Side-chain replacements in a minibinder against the RsbRD N-terminal domain

The target was the N-terminal domain of an RsbT co-antagonist (RsbRD) protein from Actinomycetota: MGERIAMIVASKLVKIIEKNASTIAERWVDDVSTLPYTRSYWNIPREELQERAESVCSRMGYFLGKRLPREKLASFYKRLGQVRREQGVAVEEVIMALMVLKRHIWLFILQEGFLTINLELYQALELNNRVVLYFDRAIYYVAQSYSAEDDREEGMQLGE

The starting design was a minibinder of 78 residues: QSYRPSSRFLDFMLSVARKEDMVLAELLKAGIVAMSKAGGSKSRKEIQQSILDGAEAILKESEKEISKAYKKDEREQQ

In silico complex, binder last:
């Protein structure tokens, strides 16, 4: 009962994220391109970083959806891990960059989400639960991707 | 530049992220309580601003802690 009402009006907050994906992505790119603990991101073209973050934010409803097959989420973040590894980015940096993106999504919602009535606050709390779970899963699949590549490379070295 | 973040630094970053998640949830819950007592739109806007101010404060504190931990991590890899 409350979950259905929360999801209907939480779609307002999700639509705010999607409608403003370019702005959220720009703020995220500014951060990862200057923060010392994402130093490997400084060498990645801004255009590429912008497109990646924007694609996540502009489809937030899809990525948070109950009907999203777990395999599609896994495929998306395992491929991101493969790309970042090929670019020389440490897995720790990718994970930190994902945490920074979550931060920017939330800061934007708080600044522009119009959380001025109890219903909106309850929906923001439910959205928080879903966003936290989403990024926890993204982190897991990125880490899994890096572990798989480490195992493959070690096997090749042993077969010298 | 040969620095690569350590597992310990990553663990610290994850703990900071978890704290941020918890603080945001607590700010929203506190806002729900305050909003239930609010009498008008000016009071509700002040509550919204208080939530934003609280979130910005925790993020500034987190950045200071992360910066300090990063410098320590980088130094220890010498």
């Amino acid at each position: 009962m409350g979950e259905r009402i929360a999801m209907i009006v939480a779609s307002k907050l999700v639509k705010i994220i999607e409608k403003n994906a370019s702005t959220i992505a720009e703020r995220w790119v500014d951060d990862v391109s200057t923060l010392p603990y994402t130093r490997s991101y400084w060498n990645i073209p801004r255009e590429e970083l912008q497109e990646r973050a924007e694609s996540v934010c502009s489809r937030m409803g899809y990525f948070l959806g109950k009907r999203l097959p777990r395999e599609k989420l896994a495929s998306f973040y395992k491929r991101l891990g493969q790309v970042r590894r090929e670019q020389g980015v440490a897995v720790e940096e990718v994970i930190m960059a994902l945490m920074v993106l979550k931060r920017h999504i939330w800061l934007f919602i708080l600044q522009e989400g119009f959380l001025t009535i109890n219903l909106e606050l309850y929906q923001a709390l439910e959205l928080n639960n879903r966003v936290v779970l989403y990024f926890d899963r993204a982190i897991y699949y990125v880490a899994q991707s890096y572990s798989a590549e480490d195992d493959r490379e070690e096997g090749m070295q042993l077969g010298e | 530049q040969s620095y690569r973040p350590s597992s310990r630094f990553l663990d610290f970053m994850l703990s900071v992220a978890r704290k941020e998640d918890m603080v945001l949830a607590e700010l929203l819950k506190a806002g729900i309580v305050a909003m239930s007592k609010a009498g008008g739109s000016k009071s509700r806007k002040e509550i919204q601003q208080s939530i934003l101010d609280g979130a910005e404060a925790i993020l500034k504190e987190s950045e200071k802690e992360i910066s300090k931990a990063y410098k320590k991590d980088e130094r220890e890899q010498q």

The binder laid two helices across a largely helical site. Its first helix ran from target E92, I95 and M96, past K102 and R103, to W106, L121 and L125. Its second returned from target L115, by way of L110 and R103, to the loop bearing Y37. All structures and effects described here came from a prediction model and may not reflect real binding. Each step replaced binder residues in the incumbent, the best design up to that point.

With F9->L + D21->L, predicted binding weakened sharply. In the first helix, F9 had rested against target Y37, and D21 had formed a salt bridge with target K102. L9 found no lasting partner, while L21 lay against target N128, N129 and V132 but could not pair with a charge. Binder R18 also lost its bridge to target D136. Either replacement could have been responsible.

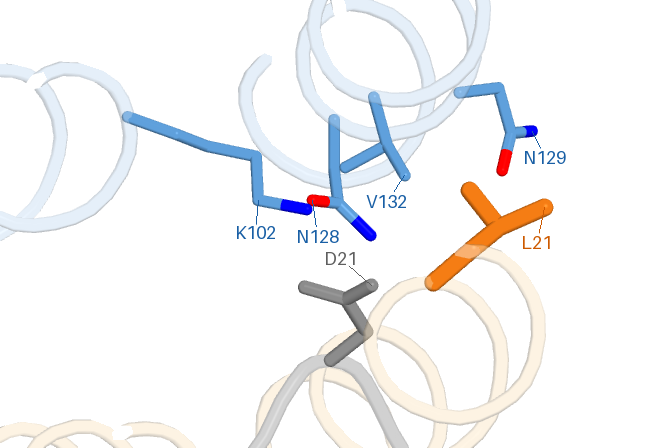
D21->L beside target K102, N128, N129 and V132, with the old side chain in gray, the new one in orange and target residues in blue. Dashes in these pictures mark polar contacts in a single prediction; a bond that most other predictions lack is treated as absent in the text.

In silico, M35->S did not alter affinity. Late in the first helix, the methionine had spread over target T116, I117, N118 and L121, whereas serine reached only N118. That broad contact apparently contributed little.

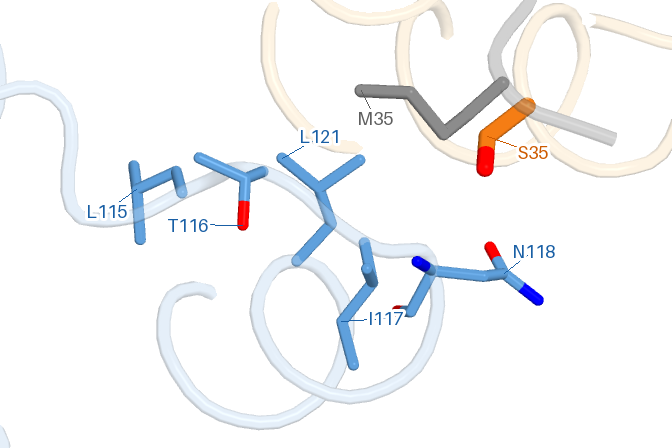
M35->S near target T116, I117, N118 and L121.

The binder bearing M13->E was predicted to engage the target as tightly as the starting design did. Both side chains leaned on target M96 from the first helix. Glutamate has a short hydrocarbon stem beneath its charge, which may have been enough to preserve that contact.

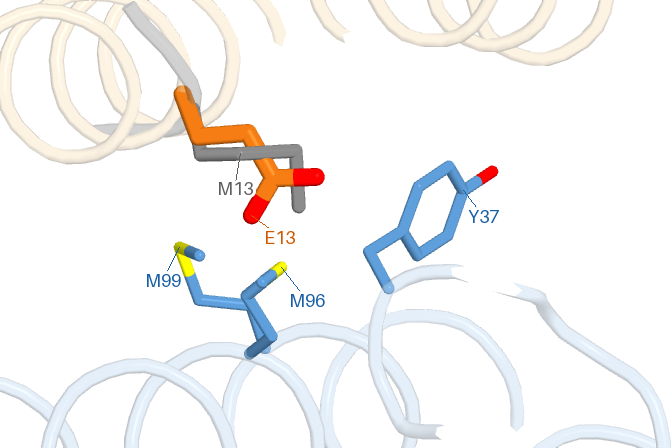
M13->E with target Y37, M96 and M99.

The modelled interaction between the target and the L59->A variant benefited, and this variant became the incumbent. In the middle of the second helix, leucine had pressed against target R103 and L107, while alanine touched R103 alone. A smaller side chain may have let the helix settle more comfortably over the arginine, which also formed salt bridges with binder E20 and E63.

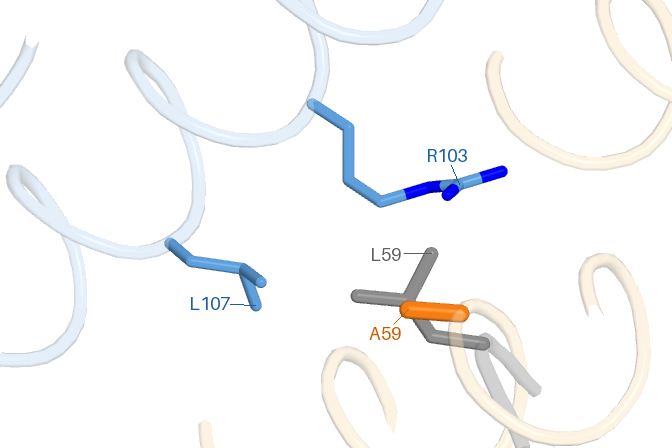
L59->A opposite target R103 and L107.

Once E20->R + E63->Q was introduced, the design became a weaker binder in the model. The two glutamates, one on each helix, had both paired with target R103. R20 hydrogen-bonded to the backbone of target M99 but brought positive charge close to K102 and R103. Q63 kept a hydrogen bond to R103, met target L35 and Y37, and removed a like-charge approach to target D31. These gains probably could not repay the lost charge pairing, though the cost could not be divided between the replacements.

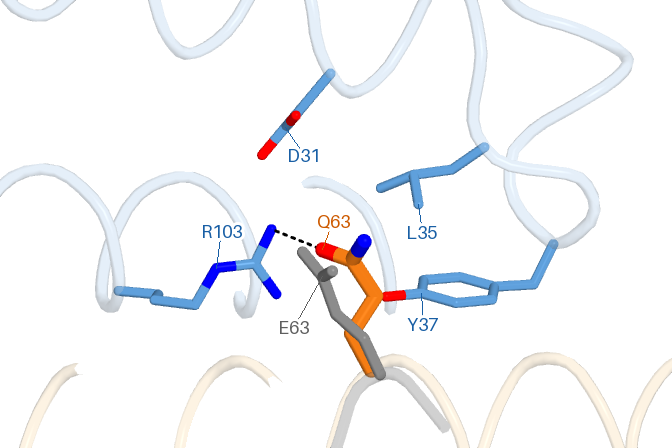
E63->Q among target D31, L35, Y37 and R103.

With Q48->L, computed binding held steady. Early in the second helix, glutamine had lain along target F114, L115 and T116. Leucine kept the latter two and exchanged F114 for L121. A more hydrophobic side chain seemed only to rearrange the contacts here, and it was not retained.

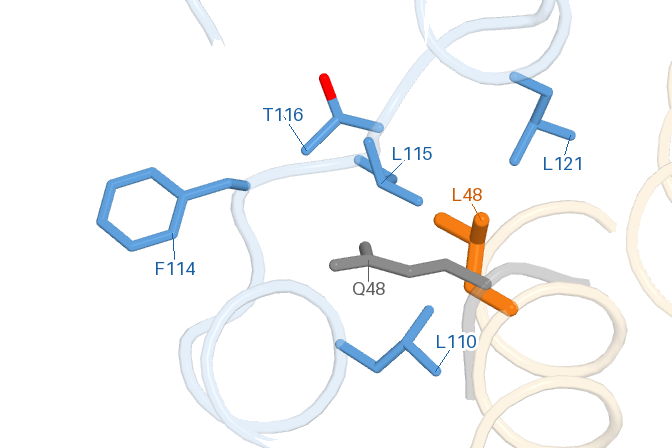
Q48->L near target F114, L115, T116 and L121.

In silico, R44->K left affinity essentially unchanged. The arginine, near the start of the second helix, had donated a hydrogen bond to the backbone of target T116. The shorter lysine only grazed that residue, so the bond appeared dispensable.

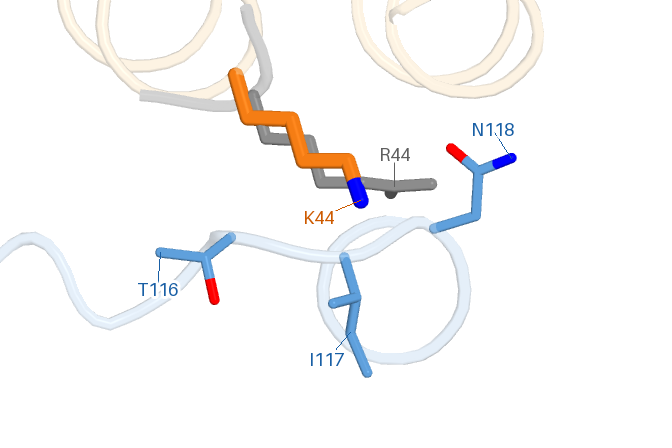
R44->K beside target T116, I117 and N118.

The binder bearing D21->N + A59->L was expected to engage the target less tightly than the incumbent did. Asparagine stayed against target V132 but reduced the salt bridge with target K102 to a neutral hydrogen bond. L59 regained its contact with target L107. Since leucine there had already proved less favorable than alanine, its return might explain the decline without any penalty from N21.

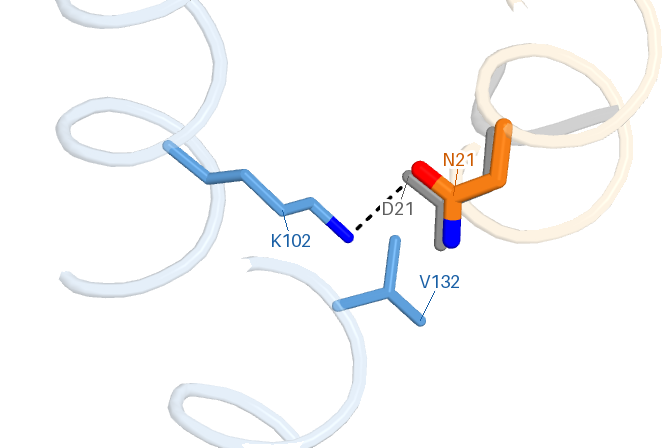
D21->N with target K102 and V132.

The predicted interaction between the target and the E20->P + A25->L variant suffered badly. Proline gave up the salt bridge to target R103 and made no stable contact in its place. It also lacks the backbone hydrogen that a helix needs, so it may have distorted the first helix. L25 met target L125 more fully than alanine had, but binder F9, L10 and M13 lost contacts with target M96, I95 and M99, respectively. Proline was the likelier cause, although it was not tested alone.

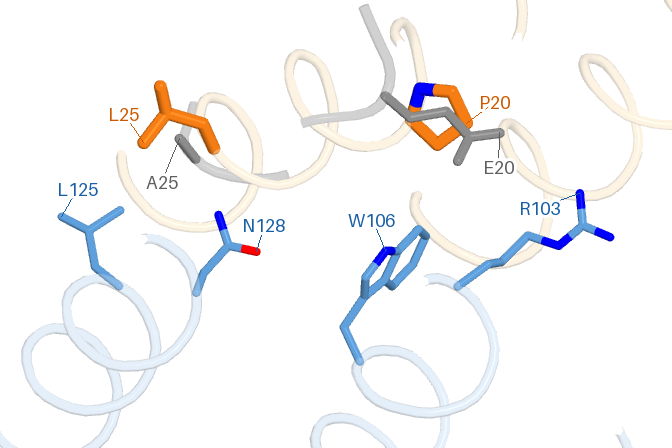
E20->P + A25->L with target R103, W106, L125 and N128.

Once G31->K was introduced, the design became a much weaker binder by prediction. This glycine in the first helix had only brushed target N118 and L121. Lysine reached L121 and hydrogen-bonded to the backbone of target L115, yet binder M35, Q48 and I51 lost contacts with target N118, T116 and L121, respectively. The long, charged side chain probably crowded a spot where glycine had allowed a close approach.

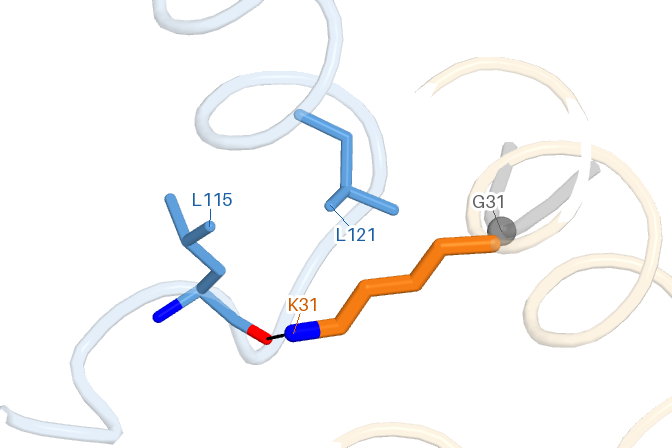
G31->K next to target L115 and L121.

With R4->A + L14->F, modelled binding stayed about the same. Alanine removed a salt bridge between the binder's N-terminal loop and target E92. In the first helix, phenylalanine kept leucine's contact with target M99 and extended to I95 and I139. Either both changes were minor or they offset each other.

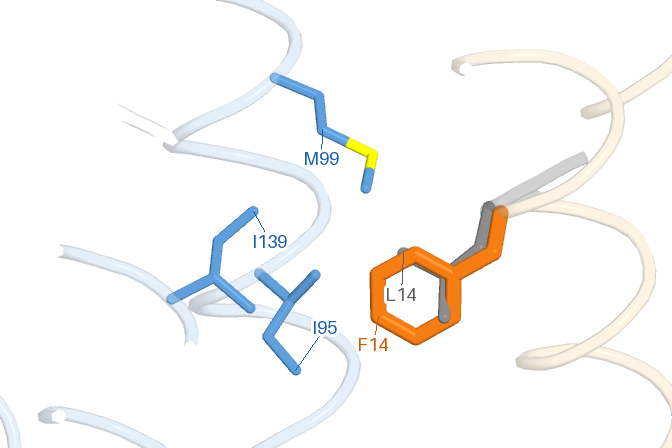
L14->F against target I95, M99 and I139.

In silico, L10->M + L28->I made no real difference to affinity. M10 met target E92 and I95 just as leucine had. Farther along the first helix, I28 kept target A124 and L125 and added L121. Both sites seemed to accept another hydrophobic side chain of similar size.

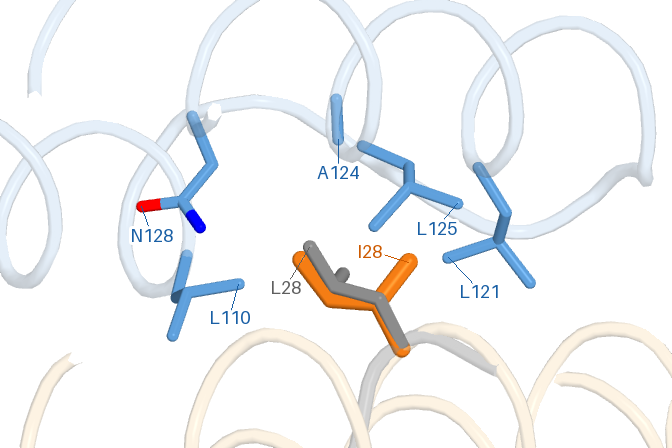
L28->I among target L121, A124 and L125.

The binder bearing R4->L + E63->F was predicted to engage the target far less tightly than the incumbent did. L4 lost the bridge to target E92 and merely skimmed D150. F63 lay against target Y37, V100 and R103, putting a bulky ring where a carboxylate had balanced the arginine, and contacts with target I95, M96 and M99 were lost along the first helix. Because losing R4 had been tolerated earlier, albeit alongside another change, suspicion fell mainly on F63.

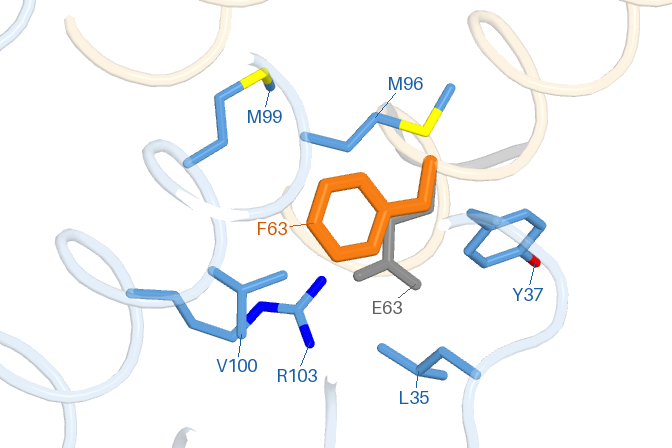
E63->F near target Y37, V100 and R103, with the old binder superposed on the new pose.

The computed interaction between the target and the M35->F variant was unaffected. The ring covered the same target residues as methionine, T116, I117, N118 and L121, while small gains and losses appeared elsewhere. Taken with the serine result, this suggested that size mattered little at position 35.

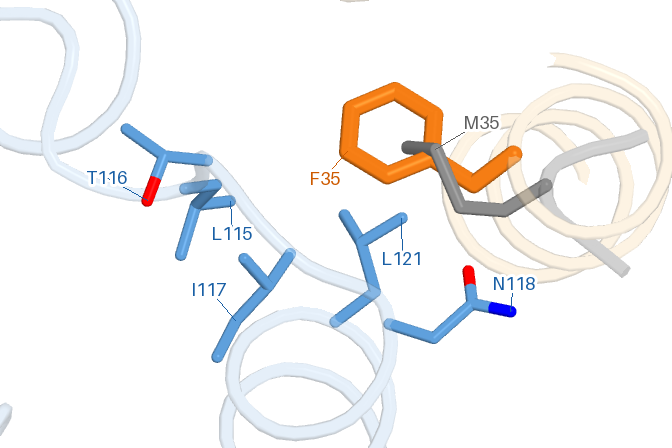
M35->F over target T116, I117, N118 and L121.

Once S43->T was introduced, the design was predicted to be neither a tighter nor a weaker binder. Neither residue made a persistent contact from this spot in the second helix, so the added methyl group presumably had nothing to act on.

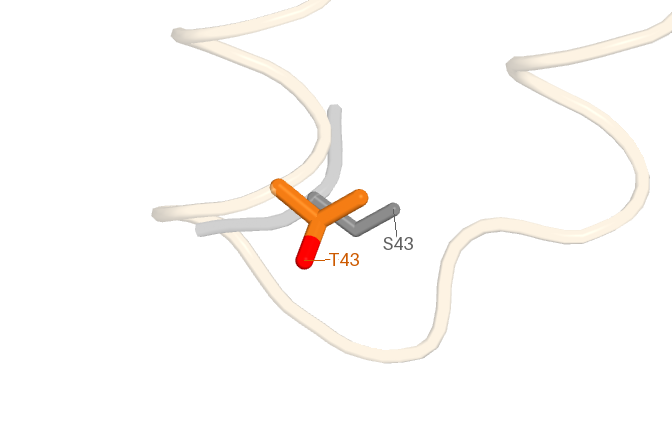
S43->T, with no target residue near enough to be drawn.

With E56->Q + S67->L, predicted binding remained level. Both positions lay in the second helix. Residue 56 only skirted target L107 and Q111, with or without its charge. L67 settled against target P36 and Y37, where serine had scarcely reached the tyrosine, but the extra contact brought no evident reward.

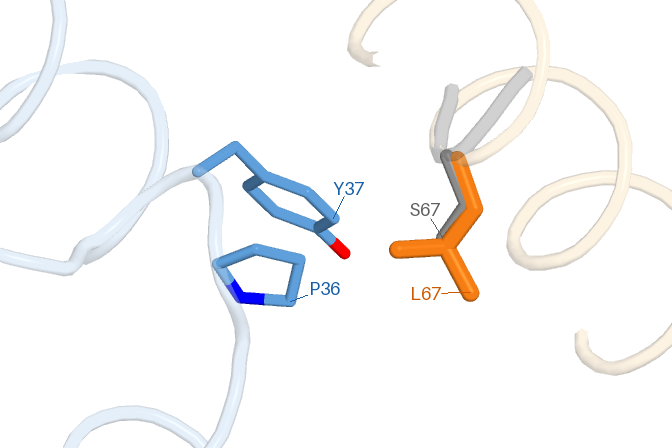
S67->L beside target P36 and Y37.

In silico, M13->Q + Y70->K raised affinity, and this variant became the incumbent. M13 had lain against target M96 and M99, whereas glutamine turned toward E92 and I95 and hydrogen-bonded to the backbone of E92. In the second helix, Y70 had rested on target P36 and Y37, with a hydrogen bond to the P36 backbone. Lysine instead formed a salt bridge with target E92, which binder R4 relinquished. Anchoring both helices on this acidic residue plausibly explained the gain, although neither replacement was tested alone.

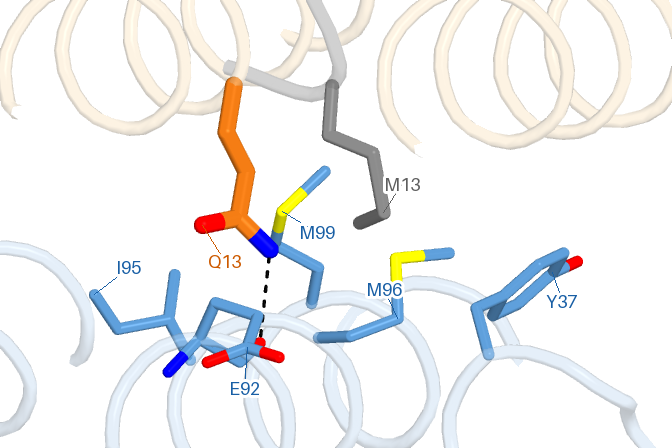
M13->Q with target Y37, E92, I95 and M96.

The binder bearing I32->A + S62->V was expected to engage the target about as tightly as the incumbent did. In the first helix, alanine kept isoleucine's contact with target Y122 and traded L121 for N118. In the second, V62 only glanced off target M99 and R103, much as serine had off R103. Neither change of bulk seemed to matter much, and the pair was not kept.

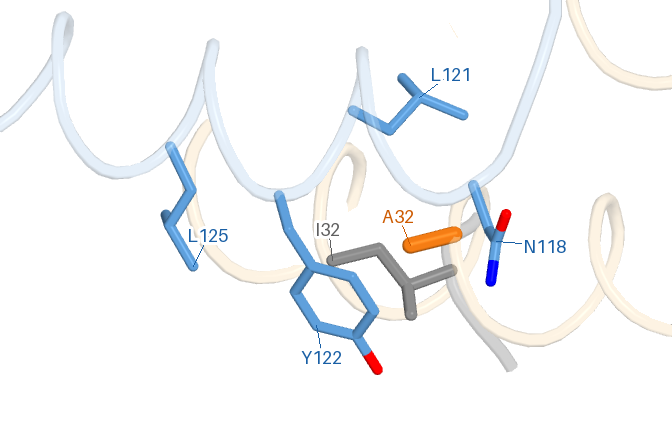
I32->A near target N118, L121, Y122 and L125.

The best design carried M13->Q + L59->A + Y70->K. It had a confidently modelled interface and was predicted to bind far better than the starting design: QSYRPSSRFLDFQLSVARKEDMVLAELLKAGIVAMSKAGGSKSRKEIQQSILDGAEAIAKESEKEISKAKKKDEREQQ

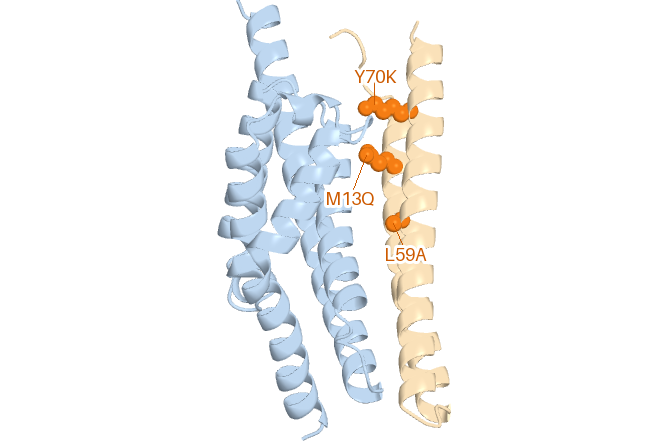
The whole final complex, with the target in pale blue, the binder in pale orange and the side chains that differ from the start as orange spheres.

The predictions favored a binder that answered the target's charges and left room for a close fit. Acidic residues at binder positions 20 and 63 suited target R103, and aspartate at 21 suited K102, although the evidence for each came from paired replacements. Around target E92, the preferred combination was glutamine at 13, to bond with the backbone, and lysine at 70, to pair with the carboxylate. Alanine was favored over leucine at 59, and glycine strongly over lysine at 31.

Hydrophobic contacts ran through the rest of the modelled interface, with binder L10 near target V91, L24 on W106, L28 on A124 and L125, and L52 on L110, though only positions 10 and 28 among these were varied. Enlarging or adding hydrophobic side chains at 14, 35, 48 and 67 brought no predicted gain. The changes to avoid were bulk at 31 or 59 and, less certainly, proline within the first helix and positive or hydrophobic residues in place of the acids facing target K102 and R103.